This target is an AbrB/MazE/SpoVT family DNA-binding domain-containing protein from the archaeal lineage Candidatus Verstraetearchaeota, and the sequence used here may be only one domain of it. Proteins of this family are typically small DNA-binding regulators, among them the antitoxins of some toxin-antitoxin pairs.

Target sequence: MVMASMSKPPEKRLRLRRKEDTDKGIGKLNPSTMKYLQINEKFEVVVAGKKKLELRAFPLPDIPENEVWANAEEMRVQGLADNSIATIRKI

The site combines several kinds of surface. Target strands supply a greasy strip, I26, A57, F58 and P59, bordered by the positive residues K28, R56 and K90. A short target helix offers P31, M34 and K35, and the loop after it runs through Q38, I39, N40 and E41. Two acids, D21 and D23, sit in another loop, and L60 and P61 lie just past the strand that carries F58.

The binder is a 92-residue minibinder made of helices.

Starting design: PSKREIMLLYVRKLIEALKEAPSVEGIVERQKKAIEEVEREAPENVRELLLRVLENALESLERFKGRMNKKQAIMMLSVMQENGIESVLEEQ

Predicted complex (target, then binder):
């Protein structure tokens, strides 16, 4: 796909998964999703227009393309339920 | 060739060389060597941009090296550095 000089990077609504074994500050996601979102380091998790988390990307091919896996306690503190939908975009 | 094409060639050549490393530690060392080579030898018009891309990826590699195997490290570096090229070019 041609990477046009757009004023805004792509974003996508993805399903959040609470994972006890994912370190705080880390968001695991599929490499193809990371490539589509143009993420090279960090991304934000946005719900209802508010930034809820800032996570460092860790690409793993076993993560479903429509999901982001994040630390369960970090999600709980921010009120982000397992399987909830959030907007993901690069920082 | 465009800046993008030159930078992609460097990154893709680097990724192929990383596949020959025997371990994640070897990948770290080869990434560092690639940074030194870019500093010395990359064309002036892309050198600083390439260094930013490679150094950002090295930082993440160092942070995660104890939590991933060789295959995962190469995948991370591939995605980060290709996306990084687009990111630094957008700032131009």
């Amino acid at each position: 796909m041609v990477m046009a000089s757009m004023s805004k990077p792509p974003e996508k609504r993805l399903r959040l998964r609470r994972k006890e074994d994912t370190d705080k500050g880390i968001g695991k996601l599929n490499p193809s999703t990371m490539k589509y979102l143009q993420i090279n380091e960090k991304f934000e998790v946005v719900v209802a227009g508010k930034k809820k988390l800032e996570l460092r990307a860790f690409p793993l091919p076993d993560i479903p393309e429509n999901e982001v896996w994040a630390n369960a306690e970090e999600m709980r503190v921010q009120g982000l339920a397992d399987n909830s939908i959030a907007t993901i975009r690069k920082i | 060739p465009s800046k993008r094409e030159i930078m992609l060639l460097y990154v893709r050549k680097l990724i192929e060389a990383l596949k020959e490393a025997p371990s994640v530690e070897g990948i770290v060392e080869r990434q560092k060597k690639a940074i030194e080579e870019v500093e010395r030898e990359a064309p002036e018009n892309v050198r600083e941009l390439l260094l930013r891309v490679l150094e950002n990826a090295l930082e993440s590699l160092e942070r995660f090296k104890g939590r991933m195997n060789k295959k995962q490290a190469i995948m991370m570096l591939s995605v980060m550095q290709e996306n990084g090229i687009e990111s630094v070019l957008e700032e131009q």

Its third and fourth helices, with the loop between them, faced the target. Binder F64 lay against I26, R56 and F58, while R67 paired its charge with D23. On helix 4, M75, M76 and V79 covered the prolines and M34, N83 hydrogen-bonded through its side chain to the backbone of M34 and I39, and E82 and E90 formed salt bridges with K35 and K90. Everything said below about structure or binding is a structure prediction model's reasonable guess, not a measurement.

## Trial 1: R63D + F64W + N83Y

This mutant carried three changes: R63D and F64W on helix 3, and N83Y on helix 4. The predicted effect was negative, so the starting design remained the best design so far. Before the changes, R63 lay along the target's R56 despite the matching charge, F64 covered the greasy strip, and N83 gripped the loop at M34 and I39 while touching Q38 and N40. The model could not place the mutant reliably on the target, so its new contacts cannot be read. Bulky tyrosine probably could not replace the small, polar N83, but the three changes were never separated.

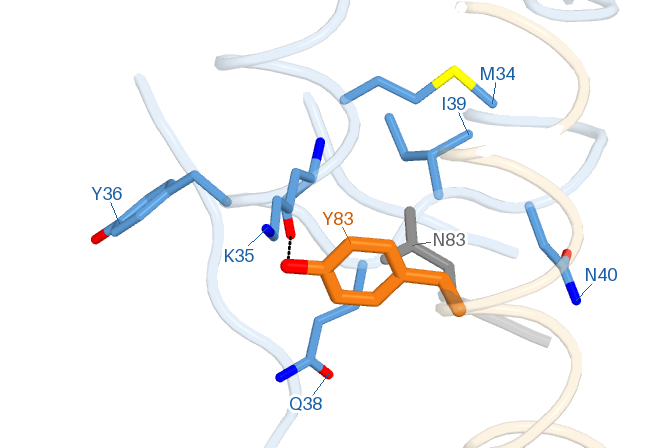
Close-up of N83Y, with the old side chain in gray, the new one in orange and target residues M34, K35, Y36, Q38, I39 and N40 in blue. Dashes in these pictures mark polar contacts in a single prediction; the description keeps to bonds found in a majority of the models.

## Trial 2: M80I

M80I was a single change on helix 4, facing the target's short helix. The predicted effect was strongly positive, and the mutant became the best design so far. M80 had made only slight contact with M34, N40 and E41, whereas I80 settled against M34. Elsewhere, the side chain of binder N56 gained a hydrogen bond to the backbone of N40, and E59 gained a salt bridge with R56, while Q72 lost its contact with L60. A likely reason is that the compact, greasy isoleucine suits M34 better than the longer, flexible methionine.

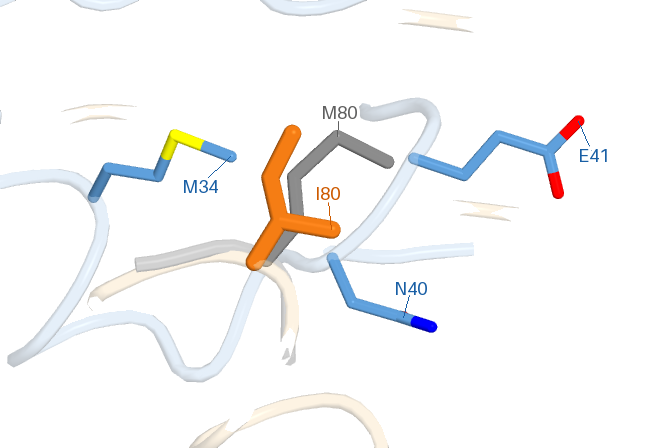
Close-up of M80I beside target residues M34, N40 and E41.

## Trial 3: E59Y + M75E

Here E59Y on helix 3 was combined with M75E on helix 4. The predicted effect was positive, and both changes were carried forward in the new best design so far. Y59 exchanged E59's salt bridge with R56 for contact with the same residue through its ring. E75 still touched P31 but lost P61. Nearby, R63 moved off R56 to pair with D23, and E82 lost its salt bridge with K35. With bonds both won and lost, the contacts do not explain the gain, nor do they show which change produced it.

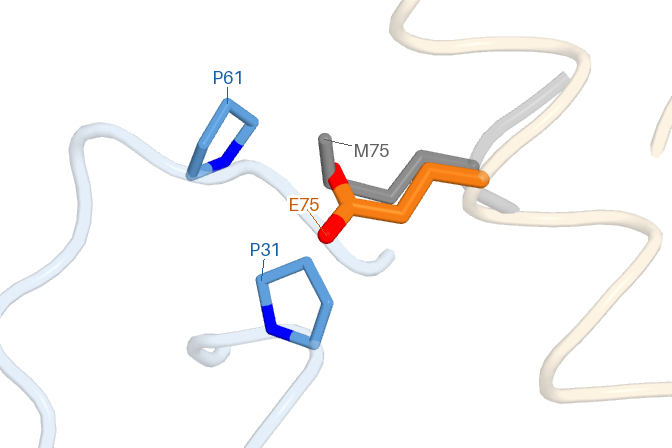
Close-up of M75E beside target residues P31 and P61.

## Trial 4: F64A + V79F

This mutant shrank one greasy side chain and enlarged another, through F64A on helix 3 and V79F on helix 4. The predicted effect was strongly negative, and the best design so far stood. F64 had covered I26, R56, A57 and F58, and V79 had rested on M34 and K35. With the changes, the model gave no trustworthy placement. Alanine is probably too small to fill the space left by the phenylalanine ring, though the larger F79 may have contributed as well.

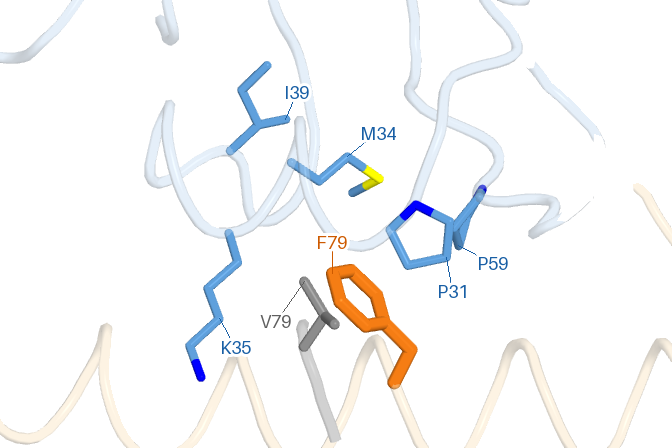
Close-up of V79F with target residues P31, M34, K35, I39 and P59.

## Trial 5: Y59E + R67Q + S87D

Three changes were made together: Y59E, which restored the starting residue on helix 3, R67Q in the loop, and S87D on helix 4. The predicted effect was strongly negative, and none was kept. Y59 had lain against R56, and S87 had only grazed N40. R67 did more, with a salt bridge to D23 and contact with F58, even though it sat near the like-charged K28. The mutant's placement was too uncertain to interpret. Glutamine's lack of charge offers a plausible reason, since it cannot form a salt bridge with D23, but the trial does not isolate it.

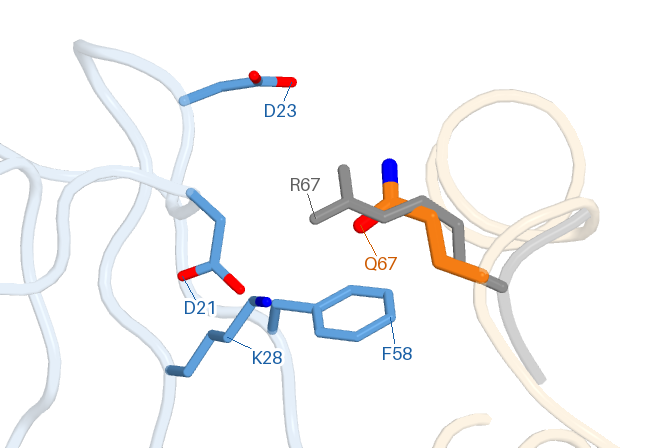
Close-up of R67Q with target residues D21, D23, K28 and F58.

## Trial 6: N56D + F64Y

Both changes, N56D and F64Y, fell on helix 3. The predicted effect was again strongly negative, leaving the best design so far unchanged. The side chain of N56 had hydrogen-bonded to the backbone of N40, and F64 had covered the greasy strip and R56. No dependable pose came back for the mutant. Tyrosine keeps the ring but adds a polar hydroxyl, which may fit poorly among greasy neighbors; the new negative charge at position 56 could equally be at fault.

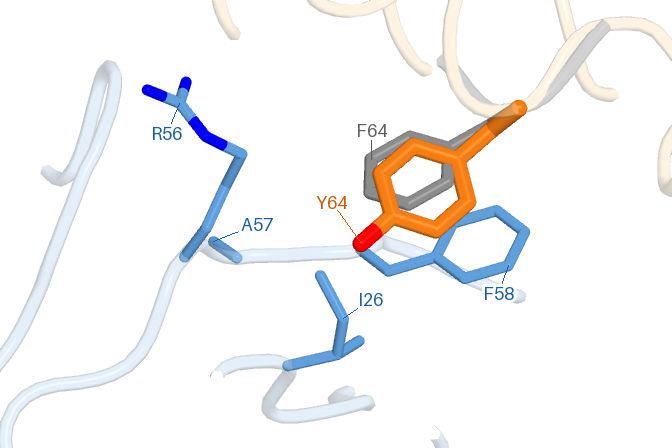
Close-up of F64Y, with the mutant laid onto the earlier design's pose, beside target residues I26, R56, A57 and F58.

## Trial 7: R67P

R67P altered only the loop between helices 3 and 4. Its predicted effect was strongly negative, so R67 stayed. The arginine had paired with D23 and rested on F58. P67 kept no lasting contact with the target, and the binder shifted in its predicted pose: R63 lost its salt bridge with D23, and F64 came away from I26 and R56. Since this was a lone change, the loss belongs to it, probably because proline has neither the charge nor the reach of arginine.

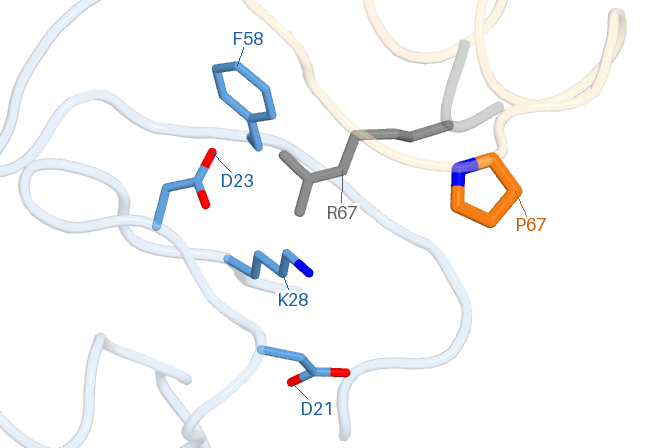
Close-up of R67P with target residues D21, D23, K28 and F58.

## Trial 8: M76Q + E82D

Two helix 4 positions changed, through M76Q and E82D. The predicted effect was strongly negative, and the best design so far was retained. M76 had rested on P59, while E82 had made only slight contact with K35. The mutant's pose was too unsure to show what replaced them. Putting a polar glutamine against a greasy proline is the likelier problem, although E82D was not tested alone.

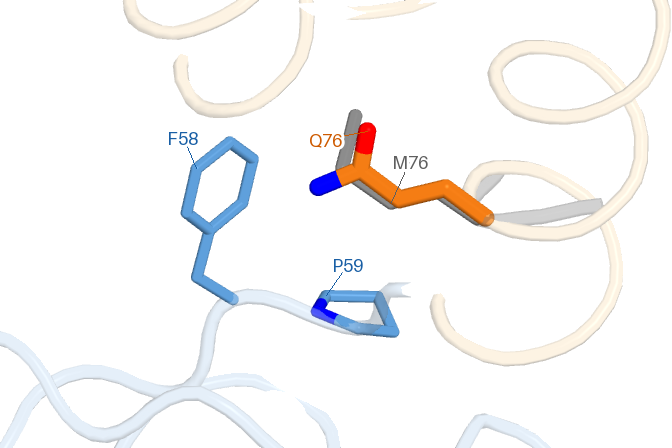
Close-up of M76Q with target residues F58 and P59.

## Trial 9: F64V

F64V was tried by itself on helix 3. The predicted effect was strongly negative, and F64 was kept. The phenylalanine had reached I26, R56, A57 and F58, but V64 touched F58 alone. The disturbance spread, as R63 lost its salt bridge with D23 and R67 lost its contact with F58. Valine is greasy but small and has no ring, so it probably leaves much of this patch uncovered.

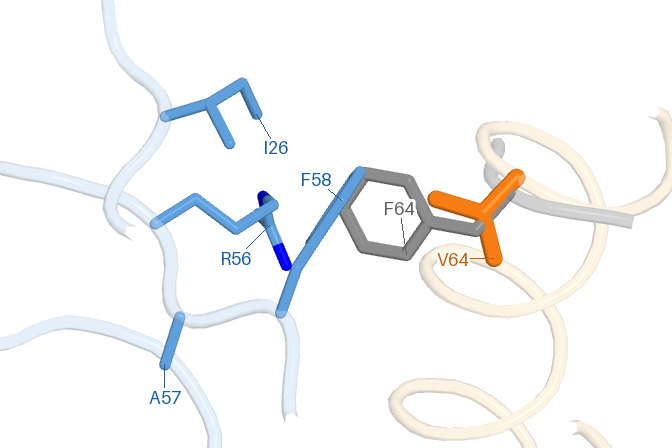
Close-up of F64V with target residues I26, R56, A57 and F58.

## Trial 10: G84M

The single change G84M put a long side chain on helix 4 where there had been none. The predicted effect was strongly negative, and the glycine was retained. G84 had made only a slight contact with N40. With methionine there, the model lost confidence in how the binder sat. The simplest inference is that the helix runs too near the loop at N40 to make room for a large side chain.

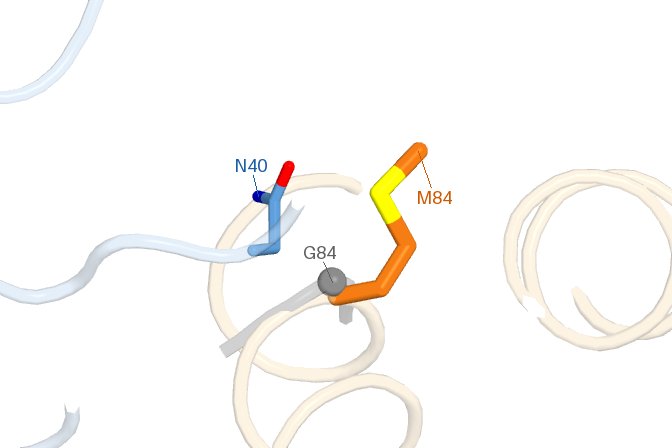
Close-up of G84M beside target residue N40.

## Trial 11: F64L

Position 64 was changed alone once more, this time to leucine. The predicted effect of F64L was strongly negative, and the best design so far held. L64 kept F58 but lost I26, R56 and A57. R63 swung back from D23 to lie beside the like-charged R56, and Q72 lost P61; I80 did gain contact with N40. Leucine is greasy and fairly large, so what it probably lacks is the breadth of an aromatic ring.

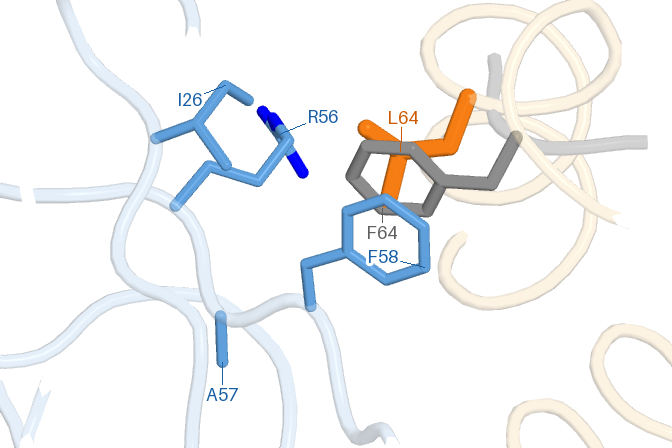
Close-up of F64L with target residues I26, R56, A57 and F58.

## Trial 12: G84Q

G84Q placed a long polar side chain at the glycine beside N40. The predicted effect was strongly negative, and the change was dropped. The mutant's pose was not reliable enough to read. Glutamine could in principle hydrogen-bond with a polar loop, so size, rather than greasiness, seems the likelier obstacle at this position.

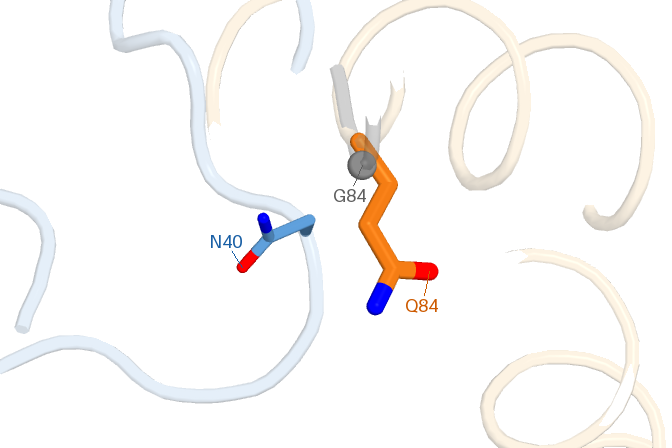
Close-up of G84Q beside target residue N40.

## Trial 13: M76E + N83T

On helix 4, M76E was paired with N83T. The predicted effect was strongly negative, and neither change was adopted. M76 had covered P59, and N83 had held the backbone of M34 and I39 while touching Q38 and N40. No clear pose remained to show the new contacts. A charged glutamate is a poor match for a proline, and threonine lacks asparagine's amide group; either could account for the loss.

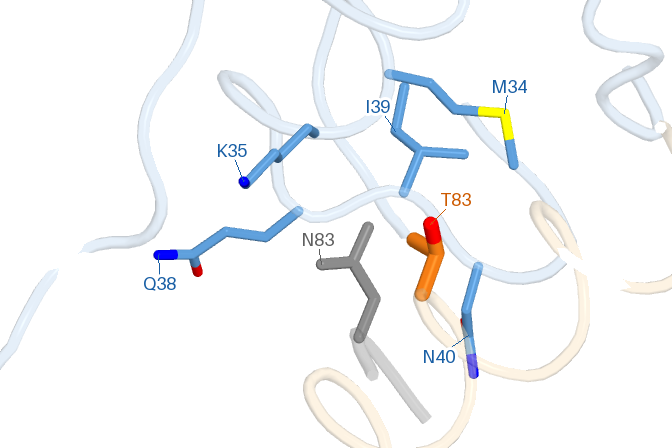
Close-up of N83T with target residues M34, K35, Q38, I39 and N40.

## Trial 14: R67N + N83V

This mutant joined R67N in the loop to N83V on helix 4. The predicted effect was strongly negative, and the best design so far stayed in place. N67 kept no stable contact with the target, so the salt bridge with D23 was gone. V83 still lay against K35, Q38, I39 and N40, but it could not make the side-chain hydrogen bonds to the backbone of M34 and I39. Q72 also lost P61. Lost polar bonding at one or both positions probably explains the result.

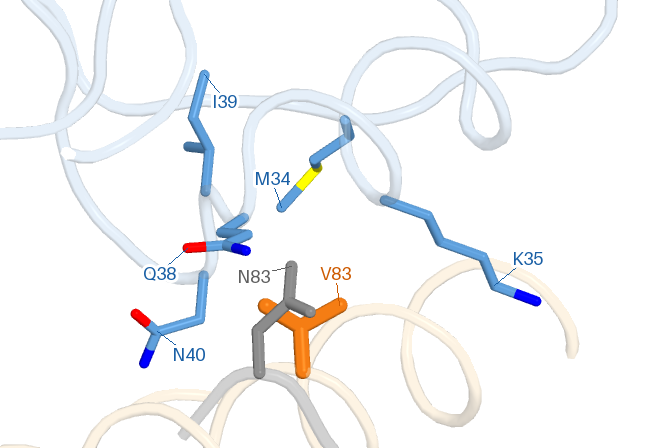
Close-up of N83V with target residues M34, K35, Q38, I39 and N40.

## Trial 15: M76S + I80L + E90H

Three helix 4 positions changed at once: M76S, I80L and E90H. The predicted effect was strongly negative, and all three were set aside. M76 had covered P59, I80 had rested on M34, and E90 had formed a salt bridge with K90. The model offered no firm placement for the mutant. Serine is small and polar where a large greasy side chain had been, and histidine gives up glutamate's negative charge opposite a lysine, but the shares cannot be divided.

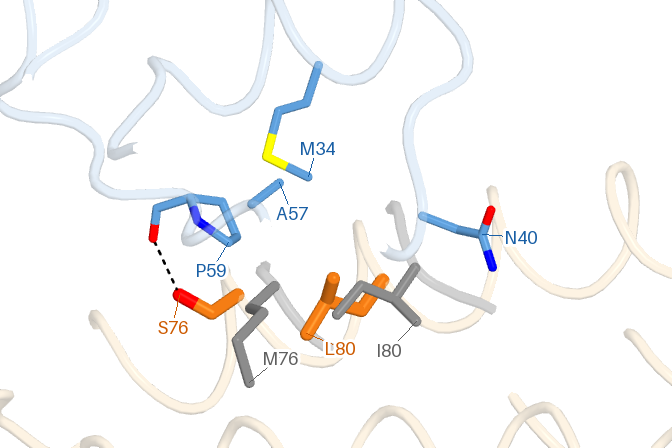
Close-up of I80L and M76S with target residues M34, N40, A57 and P59.

## Trial 16: E25D + R30K + Y59E

Two conservative changes on helix 2, E25D and R30K, accompanied Y59E on helix 3. The predicted effect was positive, and the mutant became the best design so far. Positions 25 and 30 had no stable contact with the target before or after. E59 regained its salt bridge with R56, though it also sat near the like-charged E41. R63 left D23 and returned to R56. Opposite charges at E59 and R56 may have helped, but the helix 2 changes cannot be ruled out as the source.

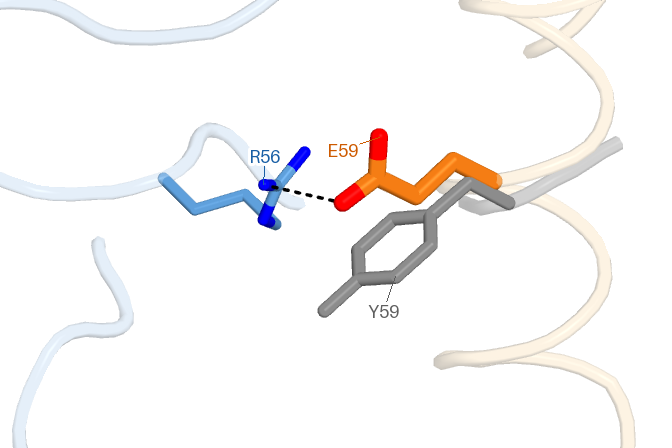
Close-up of Y59E beside target residue R56.

## The final design

The mutant from trial 16 was the best overall, with a strongly positive predicted effect relative to the start and a confidently predicted interface. It differs from the starting design by E25D, R30K, M75E and M80I.

Final design: PSKREIMLLYVRKLIEALKEAPSVDGIVEKQKKAIEEVEREAPENVRELLLRVLENALESLERFKGRMNKKQAIEMLSVIQENGIESVLEEQ

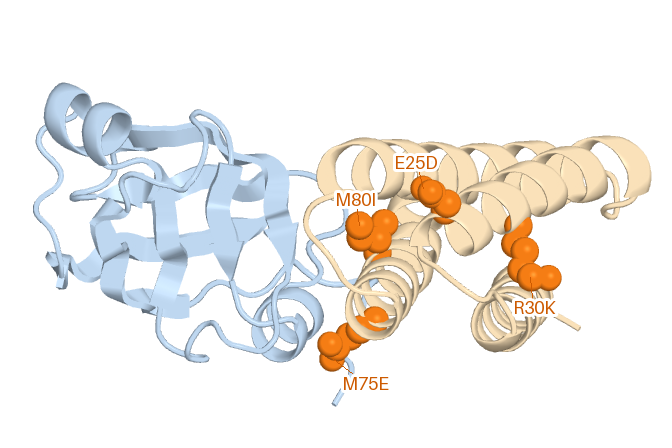
The whole final complex, with the target in pale blue, the binder in pale orange and the side chains that differ from the start as orange spheres.

## What this target wants from a binder

The predictions favor a phenylalanine at binder position 64, spread over I26, R56, A57 and F58. Valine and leucine each failed alone, and alanine, tyrosine and tryptophan failed in company, so both the size of the ring and its greasy character seem to matter.

In the loop, they favor a long, positive arginine at 67, which pairs with D23 and covers F58. Proline there was costly by itself, and mutants with glutamine or asparagine fared no better.

Along helix 4, a greasy side chain is favored at 80, against M34. Isoleucine beat methionine in a clean comparison, while leucine was tried only among other changes. Methionine at 76 suits P59, and asparagine at 83 suits the exposed backbone of M34 and I39. Every replacement at those two positions came with other changes, so that advice is less certain. Glycine at 84 should stay small, since both large side chains tried there did badly alone.

At 59, glutamate can pair with R56, but it appeared in both a losing and a winning mutant, so its own value is unsettled. Glutamate at 75 is compatible with a good design, though its separate effect is unknown. A salt bridge from E90 to K90 is sensible chemistry, tested only in combination.

Above all, the predictions warn against trimming the ring at 64, removing the charge at 67, or crowding the helix at 84.